Mutating a nanobody against a cotton pentatricopeptide repeat protein

The target is a pentatricopeptide repeat-containing protein from Gossypium (cotton), possibly just one domain of it. The binder is a 126-residue nanobody.

Target sequence: MSQRDSYRLYTQFYDVIELLKSSTARPSLVTATIAHCLAIEIGALAHLPACTSLLTAYSRAKYFISALALFDEFCDRDVILWNAMINAAVENKSYNVAMQFFVEMTESGCY

Starting nanobody: QVQLQESGGGLVQAGGSLRLSCAASGGDFELYSMAWFRQAPGKAREFAAGIRRFSGSTDYEDSVKGRFTISRDNAKNTMYLQMNSLKPEDTAVYYCAAYTYLRYRGLSGEDEWKYWGKGTQVTVSS

A model of the two together, with the target as the first chain:
């Protein structure tokens, strides 16, 4: 990877973080989807606060299925992220999902 | 807690097609990722195809890409495997697998799956 390519990737990462902050403040499916696609492309979802921000953006935009898929497939999980998803499931009245995630959290060793 | 029953296996000539079904009961189907594994005579059981809960995204073993299609119908609590352009080396017992918690986000690890069907035989003749 050239130095120019590294600089461009670094600035794209910063832009994705700023887009994620905007997405949580003014939720929209379009903004959340764009941020999600960009974050995957540059590997930003390995960064736990980026996952939390994007998950929050989807949940606040009322796209619970997108938040579920993000959590399930891309995010590393700590207690904060597990609790965020359990709360999102409760807010969406998906109590079966909330209960299932609580079970999965205990099986994973996070408490 | 979930029980899995495969169907649709049988004898077919090379180049032919089969559609396998896996009916699930005793659990909340939407909470399960699903997969097909196969075990050829004298070989270890190996991943063939998988489909994730929630998103429905799929993964395929390289030797079946473009020939096999996995799908699911949550309203019918059923997963399917459409197998086209079958070859004699596809001869195996095909197992349906399901689990909710997949520690690794890939679907191919046999040890990730808790619930299994009894298998259905697929035989592809020359």
């Amino acid at each position: 990877m050239s130095q120019r390519d590294s600089y461009r990737l670094y600035t794209q990462f910063y832009d994705v973080i700023e887009l994620l902050k905007s997405s949580t403040a003014r939720p929209s499916l379009v903004t959340a989807t764009i941020a999600h696609c960009l974050a995957i492309e540059i590997g930003a979802l390995a960064h736990l606060p980026a996952c939390t921000s994007l998950l929050t953006a989807y949940s606040r935009a009322k796209y619970f299925i997108s938040a579920l898929a993000l959590f399930d497939e891309f995010c590393d999980r700590d207690v904060i992220l597990w609790n965020a998803m359990i709360n999102a499931a409760v807010e969406n009245k998906s109590y079966n999902v909330a209960m299932q995630f609580f079970v999965e959290m205990t099986e994973s060793g996070c408490y | 807690q979930v029980q899995l029953q495969e169907s649709g296996g049988g004898l077919v000539q090379a180049g032919g097609s089969l559609r396998l079904s896996c009916a699930a009961s005793g659990g909340d189907f939407e909470l399960y990722s699903m997969a097909w594994f196969r075990q050829a005579p004298g070989k270890a059981r190996e991943f063939a195809a998988g489909i994730r809960r929630f998103s429905g995204s799929t993964d395929y073993e390289d030797s079946v890409k473009g020939r096999f299609t996995i799908s699911r119908d949550n309203a019918k609590n059923t997963m399917y495997l459409q197998m086209n352009s079958l070859k004699p080396e596809d001869t195996a017992v095909y197992y349906c697998a399901a689990y909710t918690y997949l520690r690794y986000r890939g679907l191919s690890g046999e040890d990730e799956w808790k619930y299994w069907g009894k298998g259905t035989q697929v035989t592809v003749s020359s």

The site spans helical target residues in L68–F74 and N96–S108, together with W82 and the loop residues C75–R77, G109 and C110. Both chains are numbered sequentially, without an antibody numbering scheme.

All structures and binding changes here come from computation, not measurement. Each trial mutates the nanobody and is compared with the parent sequence, the best design so far, which carries forward unless a replacement is stated.

1. Q: How do S57M, Y101R and R103F change affinity for the target? A: They probably lower it greatly, and no reliable pose emerges. In the parent, binder S57 hydrogen-bonds to target E73, and binder Y101 rests against target W82, E104 and S108. Losing that hydroxyl or that ring could be responsible; binder R103 has no steady contact to lose.

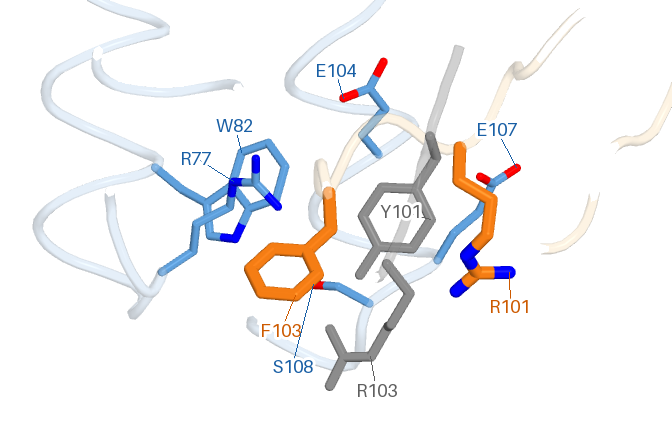
Y101R and R103F on the parent's pose near target R77, W82 and E104, with old side chains gray, new ones orange and target residues blue. Dashes in these pictures mark polar contacts in a single prediction; some don't hold up in repeat predictions, and the text doesn't count them.

2. Q: Are F54Y, S55E and L102I favourable or unfavourable for binding? A: Strongly unfavourable, by prediction, with no dependable pose. Binder F54 packs against target L68, D72 and F101, where an added hydroxyl may fit poorly. S55E puts a negative charge where serine hydrogen-bonds to target E73, inviting repulsion. Binder L102 only grazes target R77.

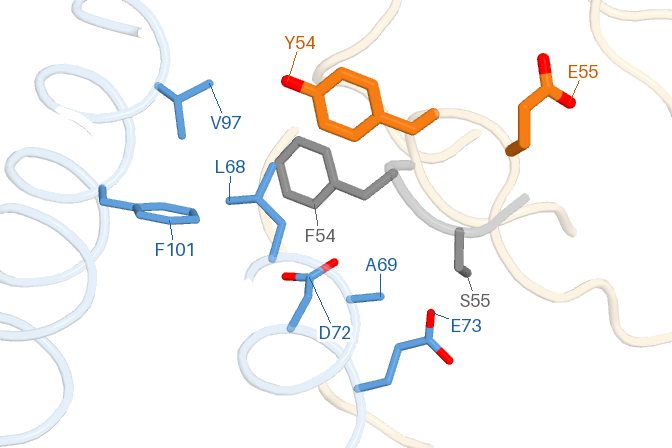
F54Y and S55E on the parent's pose, near target L68, D72, E73 and F101.

3. Q: How would you characterise the impact of R53N, F54Y and R103H on the bound state? A: The modelled complex is severely destabilised, leaving its pose uncertain. Binder R53 forms salt bridges with target D72 and E104, which neutral asparagine cannot reproduce. F54Y is again present, however, so the blame cannot be assigned.

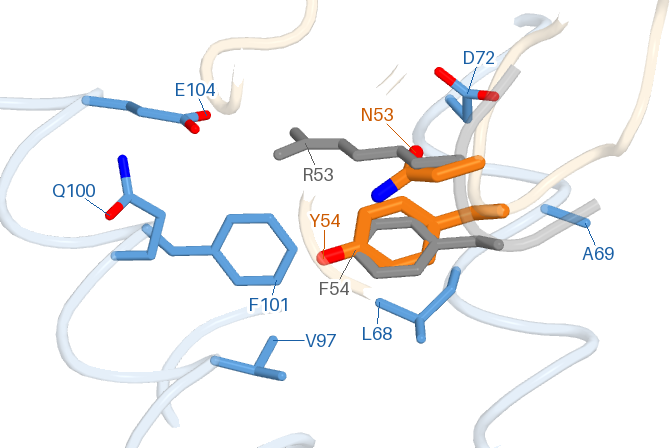
F54Y and R53N near target L68, D72, F101 and E104.

4. Q: What do E30I and Y99A do to affinity? A: They probably leave it about unchanged. Binder position 30 trades its hydrogen bond to target N96 for a faint touch, and position 99 loses its marginal contact with target E107. The backbone of binder L102 gains a hydrogen bond to target R77, perhaps compensating. Neither mutation is kept.

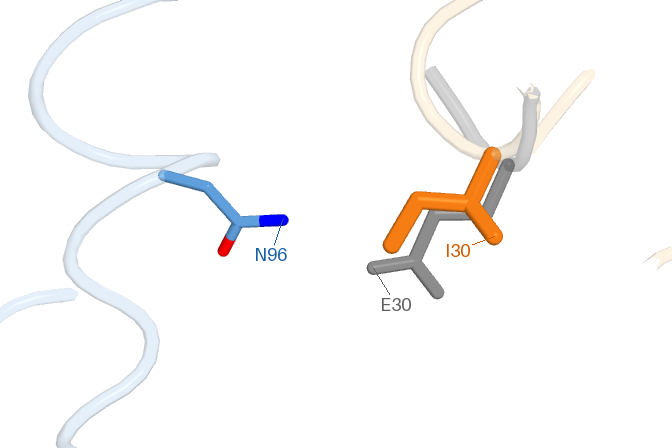
E30I beside target N96.

5. Q: Do L31I and R105F favour or disfavour binding? A: They are predicted to disfavour it heavily, and no trustworthy pose remains. Binder L31 lies against target V97 and Q100, a fit that isoleucine's different branching may spoil. Binder R105 packs against target E73 and F74, hydrogen-bonds to the C75 backbone and pairs with D76; phenylalanine cannot supply those polar links.

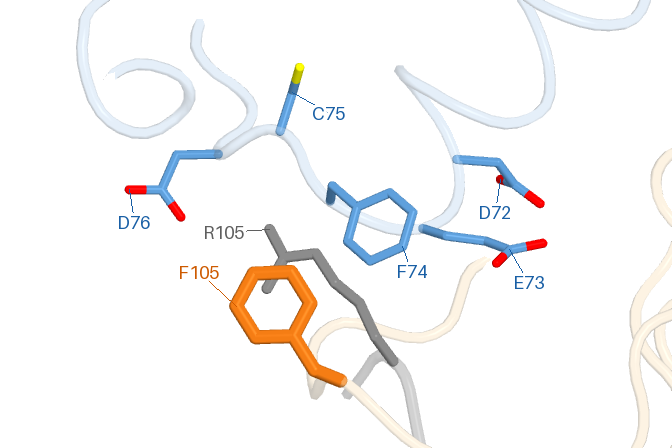
R105F beside target D72 through D76.

6. Q: What is the impact of R53Y and S57A on the bound state? A: It is greatly destabilised in the model, with no clear pose. Tyrosine lacks the charge that pairs with target D72 and E104, and alanine lacks the hydroxyl that bonds to target E73. Both mutations thus remove partners for the site's acidic side chains.

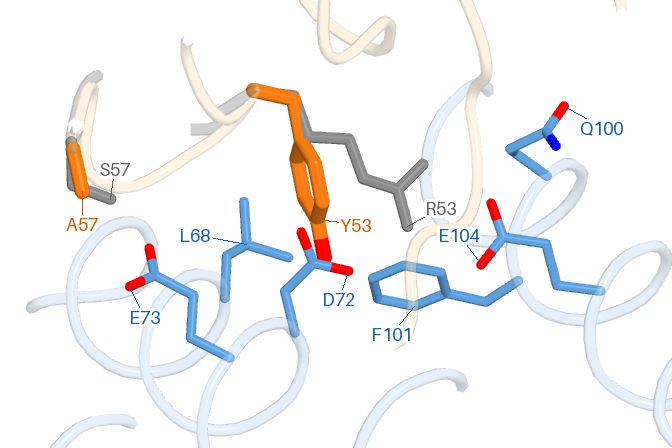
R53Y and S57A on the parent's pose, near target D72, E73 and E104.

7. Q: How do D28T and S57A change affinity? A: They probably lower it. The mutated positions lose their hydrogen bonds to target N96 and E73, respectively. Binder E30 also lets go of target N96, and binder Y101 of target S108. A pose survives despite S57A, suggesting that R53Y contributes to the larger loss in trial 6.

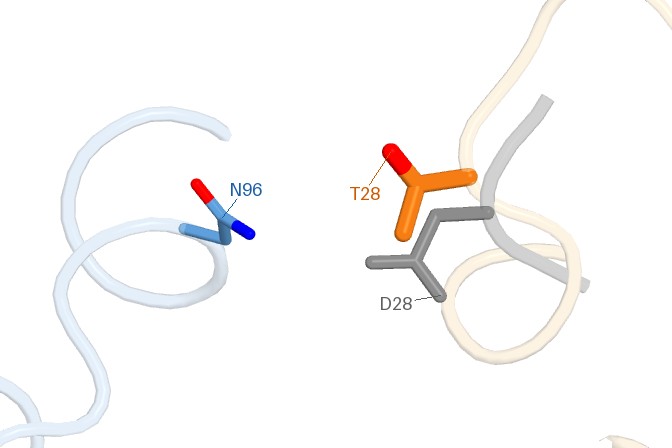
D28T beside target N96.

8. Q: Are R53Y, S55K and T100K favourable or unfavourable? A: Very unfavourable, the prediction says, and the binder finds no reliable placement. The salt bridges from binder R53 go, while long lysines replace small residues that hydrogen-bond to target E73 and Q100. Adding positive charge elsewhere does not appear to make up for the arginine.

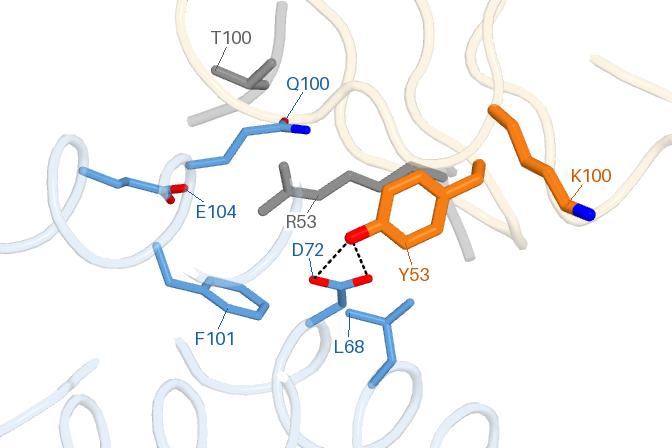
R53Y and T100K near target D72, Q100 and E104.

9. Q: How would you describe the effect of R53S and R105T on the bound state? A: The computed complex is sharply destabilised and has no settled pose. Two arginines become short, neutral residues, removing the means to form salt bridges with target D72, E104 and D76. Their separate costs are unknown.

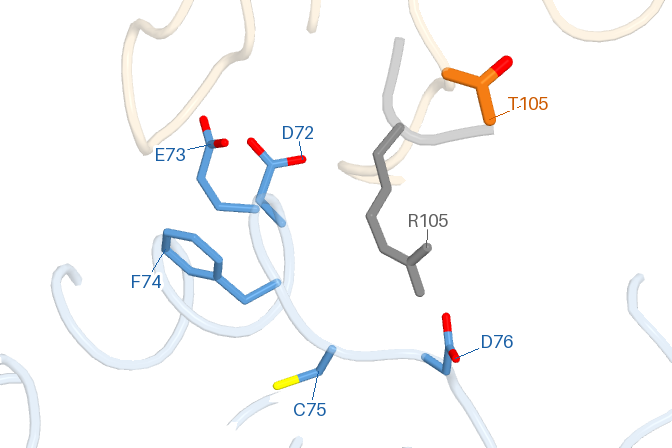
R105T beside target D72 through D76.

10. Q: How does affinity respond to Y101W and R105A? A: It probably falls steeply, with no credible pose. Tryptophan may be too bulky where binder Y101 meets target W82, E104 and S108. Alanine, meanwhile, offers little to replace the arginine's contacts along target E73–D76.

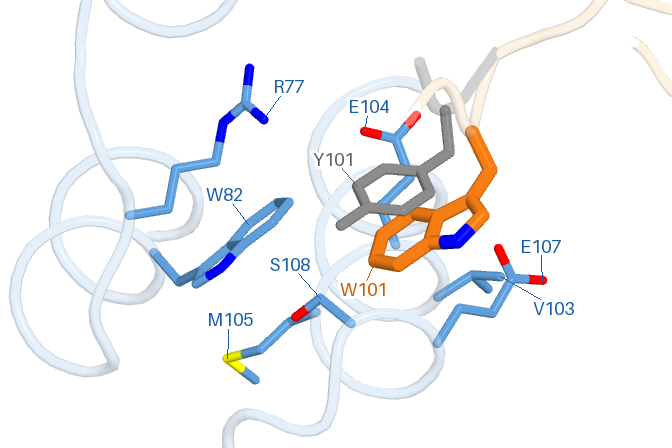
Y101W on the parent's pose, near target W82, E104 and S108.

11. Q: Do R53G and L102F help or hinder binding? A: They are expected to hinder it badly, leaving the pose unresolved. Glycine removes the side chain bridging target D72 and E104 and makes CDR2 more flexible. Binder L102 only brushes target R77, so R53G is the likelier cause, though extra bulk at 102 could matter.

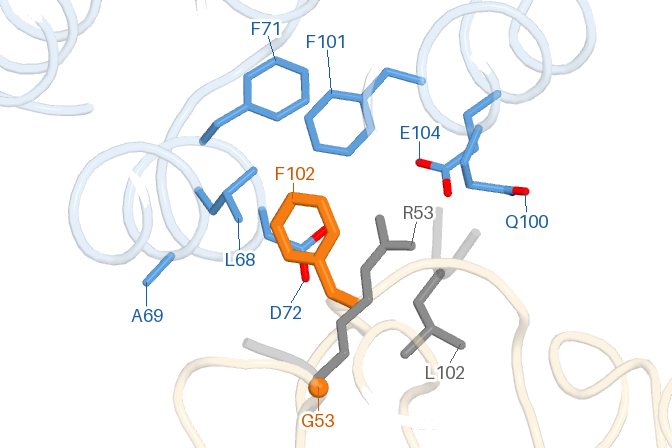
L102F and R53G on the parent's pose, near target F71, D72 and E104.

12. Q: What impact do T100N and R105L have on the bound state? A: The modelled complex is stabilised. Binder position 100 loses its contacts with target Q100. L105 keeps only the packing against target F74, giving up the D76 salt bridge but also ending a like-charge approach to target R77. Binder F54, Y99 and L102 gain packing against target V97, E104 and R77, respectively, while binder Y101 leaves target E104 and S108. Relieved repulsion and repacking may outweigh the lost bonds. This variant becomes the parent sequence.

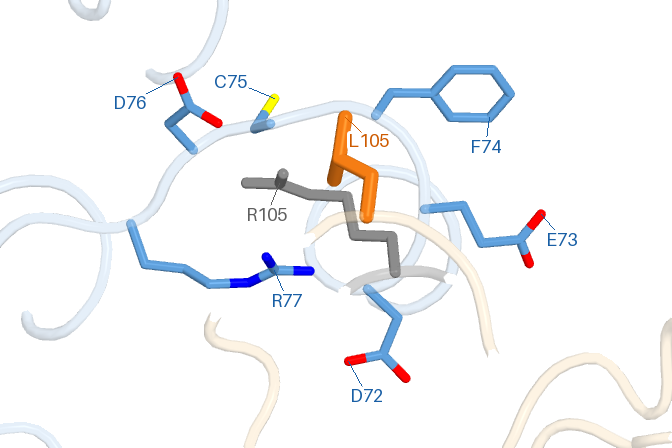
R105L beside target F74, D76 and R77.

13. Q: How do R53T and F54R change affinity? A: They probably reduce it drastically, and no dependable pose is found. The arginine effectively moves one place along, away from target D72 and E104. It replaces a ring that now packs against target L68, V97 and F101, a hydrophobic patch likely to suit a charge poorly.

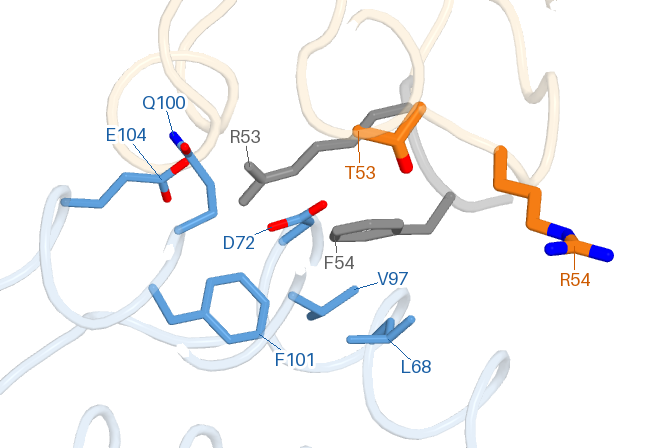
F54R and R53T on the parent's pose, near target L68, D72, V97 and E104.

14. Q: Are Y99V and L105R favourable or unfavourable? A: Unfavourable, as modelled. Valine loses the tyrosine's packing against target E104 and E107 and its hydrogen bond to E107. The restored arginine regains the salt bridge to target D76 and bonds to the target backbone, but again approaches positive R77. Binder L102 stops packing against target R77, although binder Y101 starts, and binder N100 bonds to target Q100. These gains seem insufficient, and either mutation could carry the cost.

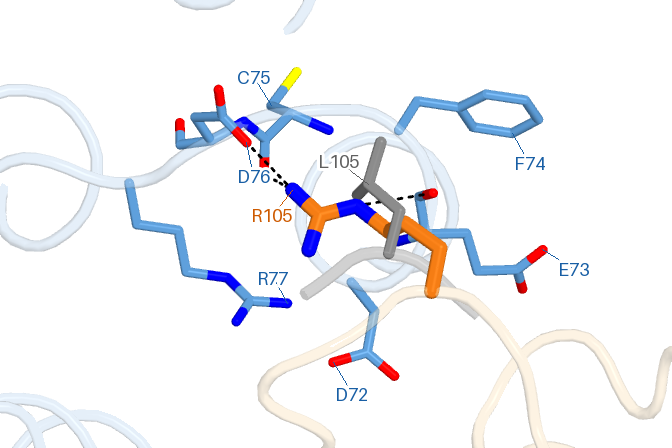
L105R beside target E73, C75, D76 and R77.

15. Q: How would you characterise the bound state after L31W, Y32R and Y99F? A: It is predicted to be far less stable, with no convincing pose. Tryptophan may crowd target V97 and Q100, where binder L31 sits. Y32R adds charge at a position that just touches target Q100, and Y99F removes the hydroxyl available to bond with target E107.

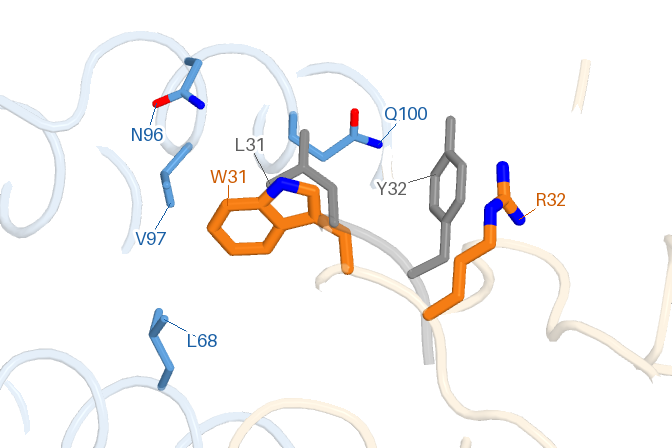
L31W and Y32R near target N96, V97 and Q100.

16. Q: What do F54R, S57K and L105P do to affinity? A: They probably lower it greatly, leaving no reliable pose. Arginine again faces the hydrophobic patch of target L68, V97 and F101, and lysine replaces the small serine bonded to target E73. Proline replaces the leucine against target F74, but its own effect is hidden among the others.

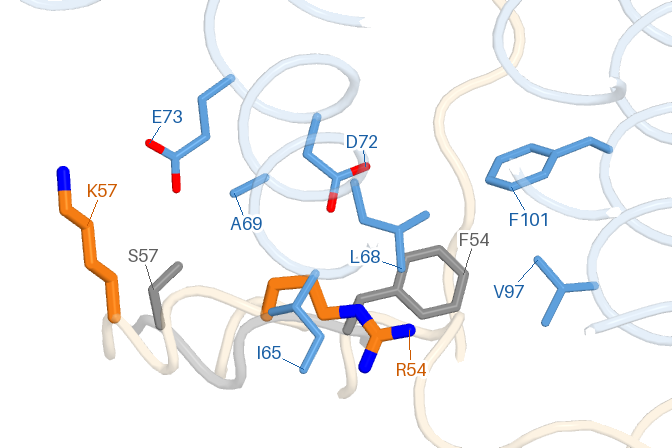
F54R and S57K near target L68, E73, V97 and F101.

17. Q: Do D28E, L102A and L105P favour or disfavour binding? A: They are predicted to favour it. The longer binder E28 turns a faint contact with target N96 into a hydrogen bond. A102 loses packing against target R77 but keeps its backbone hydrogen bond there. P105 extends packing from target F74 alone to all of E73–D76, and may stiffen CDR3. Binder Y32 gains contact with target Q100, and binder R52 with target D72, while the binder's F54 leaves target F101 and its Y99 loses the bond to target E107. Proline's presence here points to the CDR2 mutations as the trouble in trial 16. All three mutations enter the parent sequence.

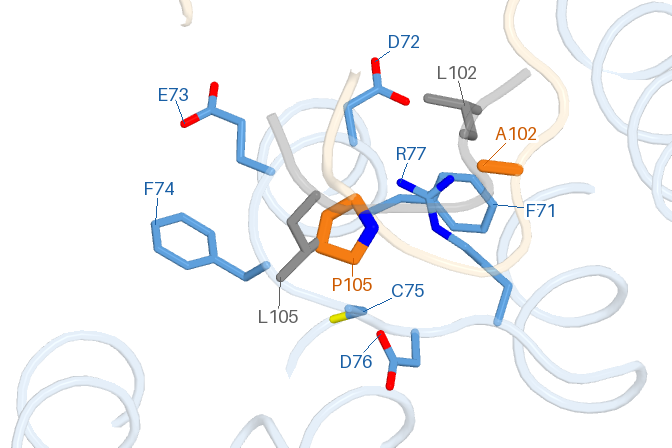
L105P and L102A beside target E73 through R77.

18. Q: What is the impact of N100Q and Y104W on the bound state? A: The modelled complex is strongly destabilised, and the pose shifts. Binder Q100 only grazes the target, and W104 loses the backbone hydrogen bond to target R77. Binder Y32 and R52 lose their recent contacts, while binder E30, F54 and Y101 gain others. The larger side chains may displace CDR3, but the contacts do not fully explain so large a loss.

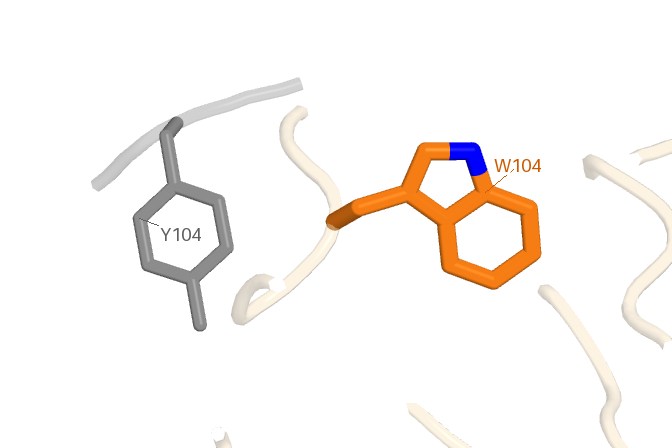
Y104W, with the parent binder laid onto the new pose.

The best design is that of trial 17, carrying D28E, T100N, L102A and R105P relative to the start. It is predicted to bind far better than the starting nanobody, with moderate confidence in its interface.

Final nanobody: QVQLQESGGGLVQAGGSLRLSCAASGGEFELYSMAWFRQAPGKAREFAAGIRRFSGSTDYEDSVKGRFTISRDNAKNTMYLQMNSLKPEDTAVYYCAAYNYARYPGLSGEDEWKYWGKGTQVTVSS

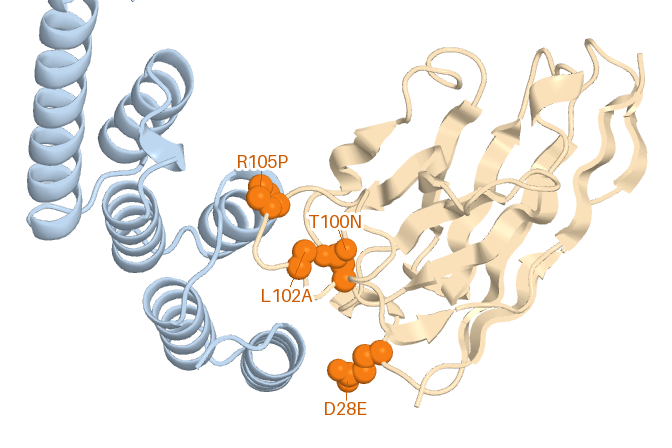
The final complex, with the target pale blue, the binder pale orange and the mutated side chains as orange spheres.

What does this target want? With no mutation tested alone, each preference is an inference. The predictions favour a CDR2 with arginine at 53 to bridge target D72 and E104, phenylalanine at 54 against target L68 and V97, and serines at 55 and 57 to hydrogen-bond with target E73. In CDR1, they favour leucine at 31 against target V97 and Q100, and glutamate at 28 to reach target N96. In CDR3, they favour tyrosines at 99 and 101 along the target's V103–E107 stretch, backbone hydrogen bonds from 102–104 to target R77, and proline at 105 against target E73–D76, with leucine also accommodated.

The predictions argue against replacing binder R53 or F54, since every such variant loses a reliable pose. They also suggest avoiding charged residues at 55 and 57, tryptophan at 31, 101 or 104, and a positive charge at 105 beside target R77.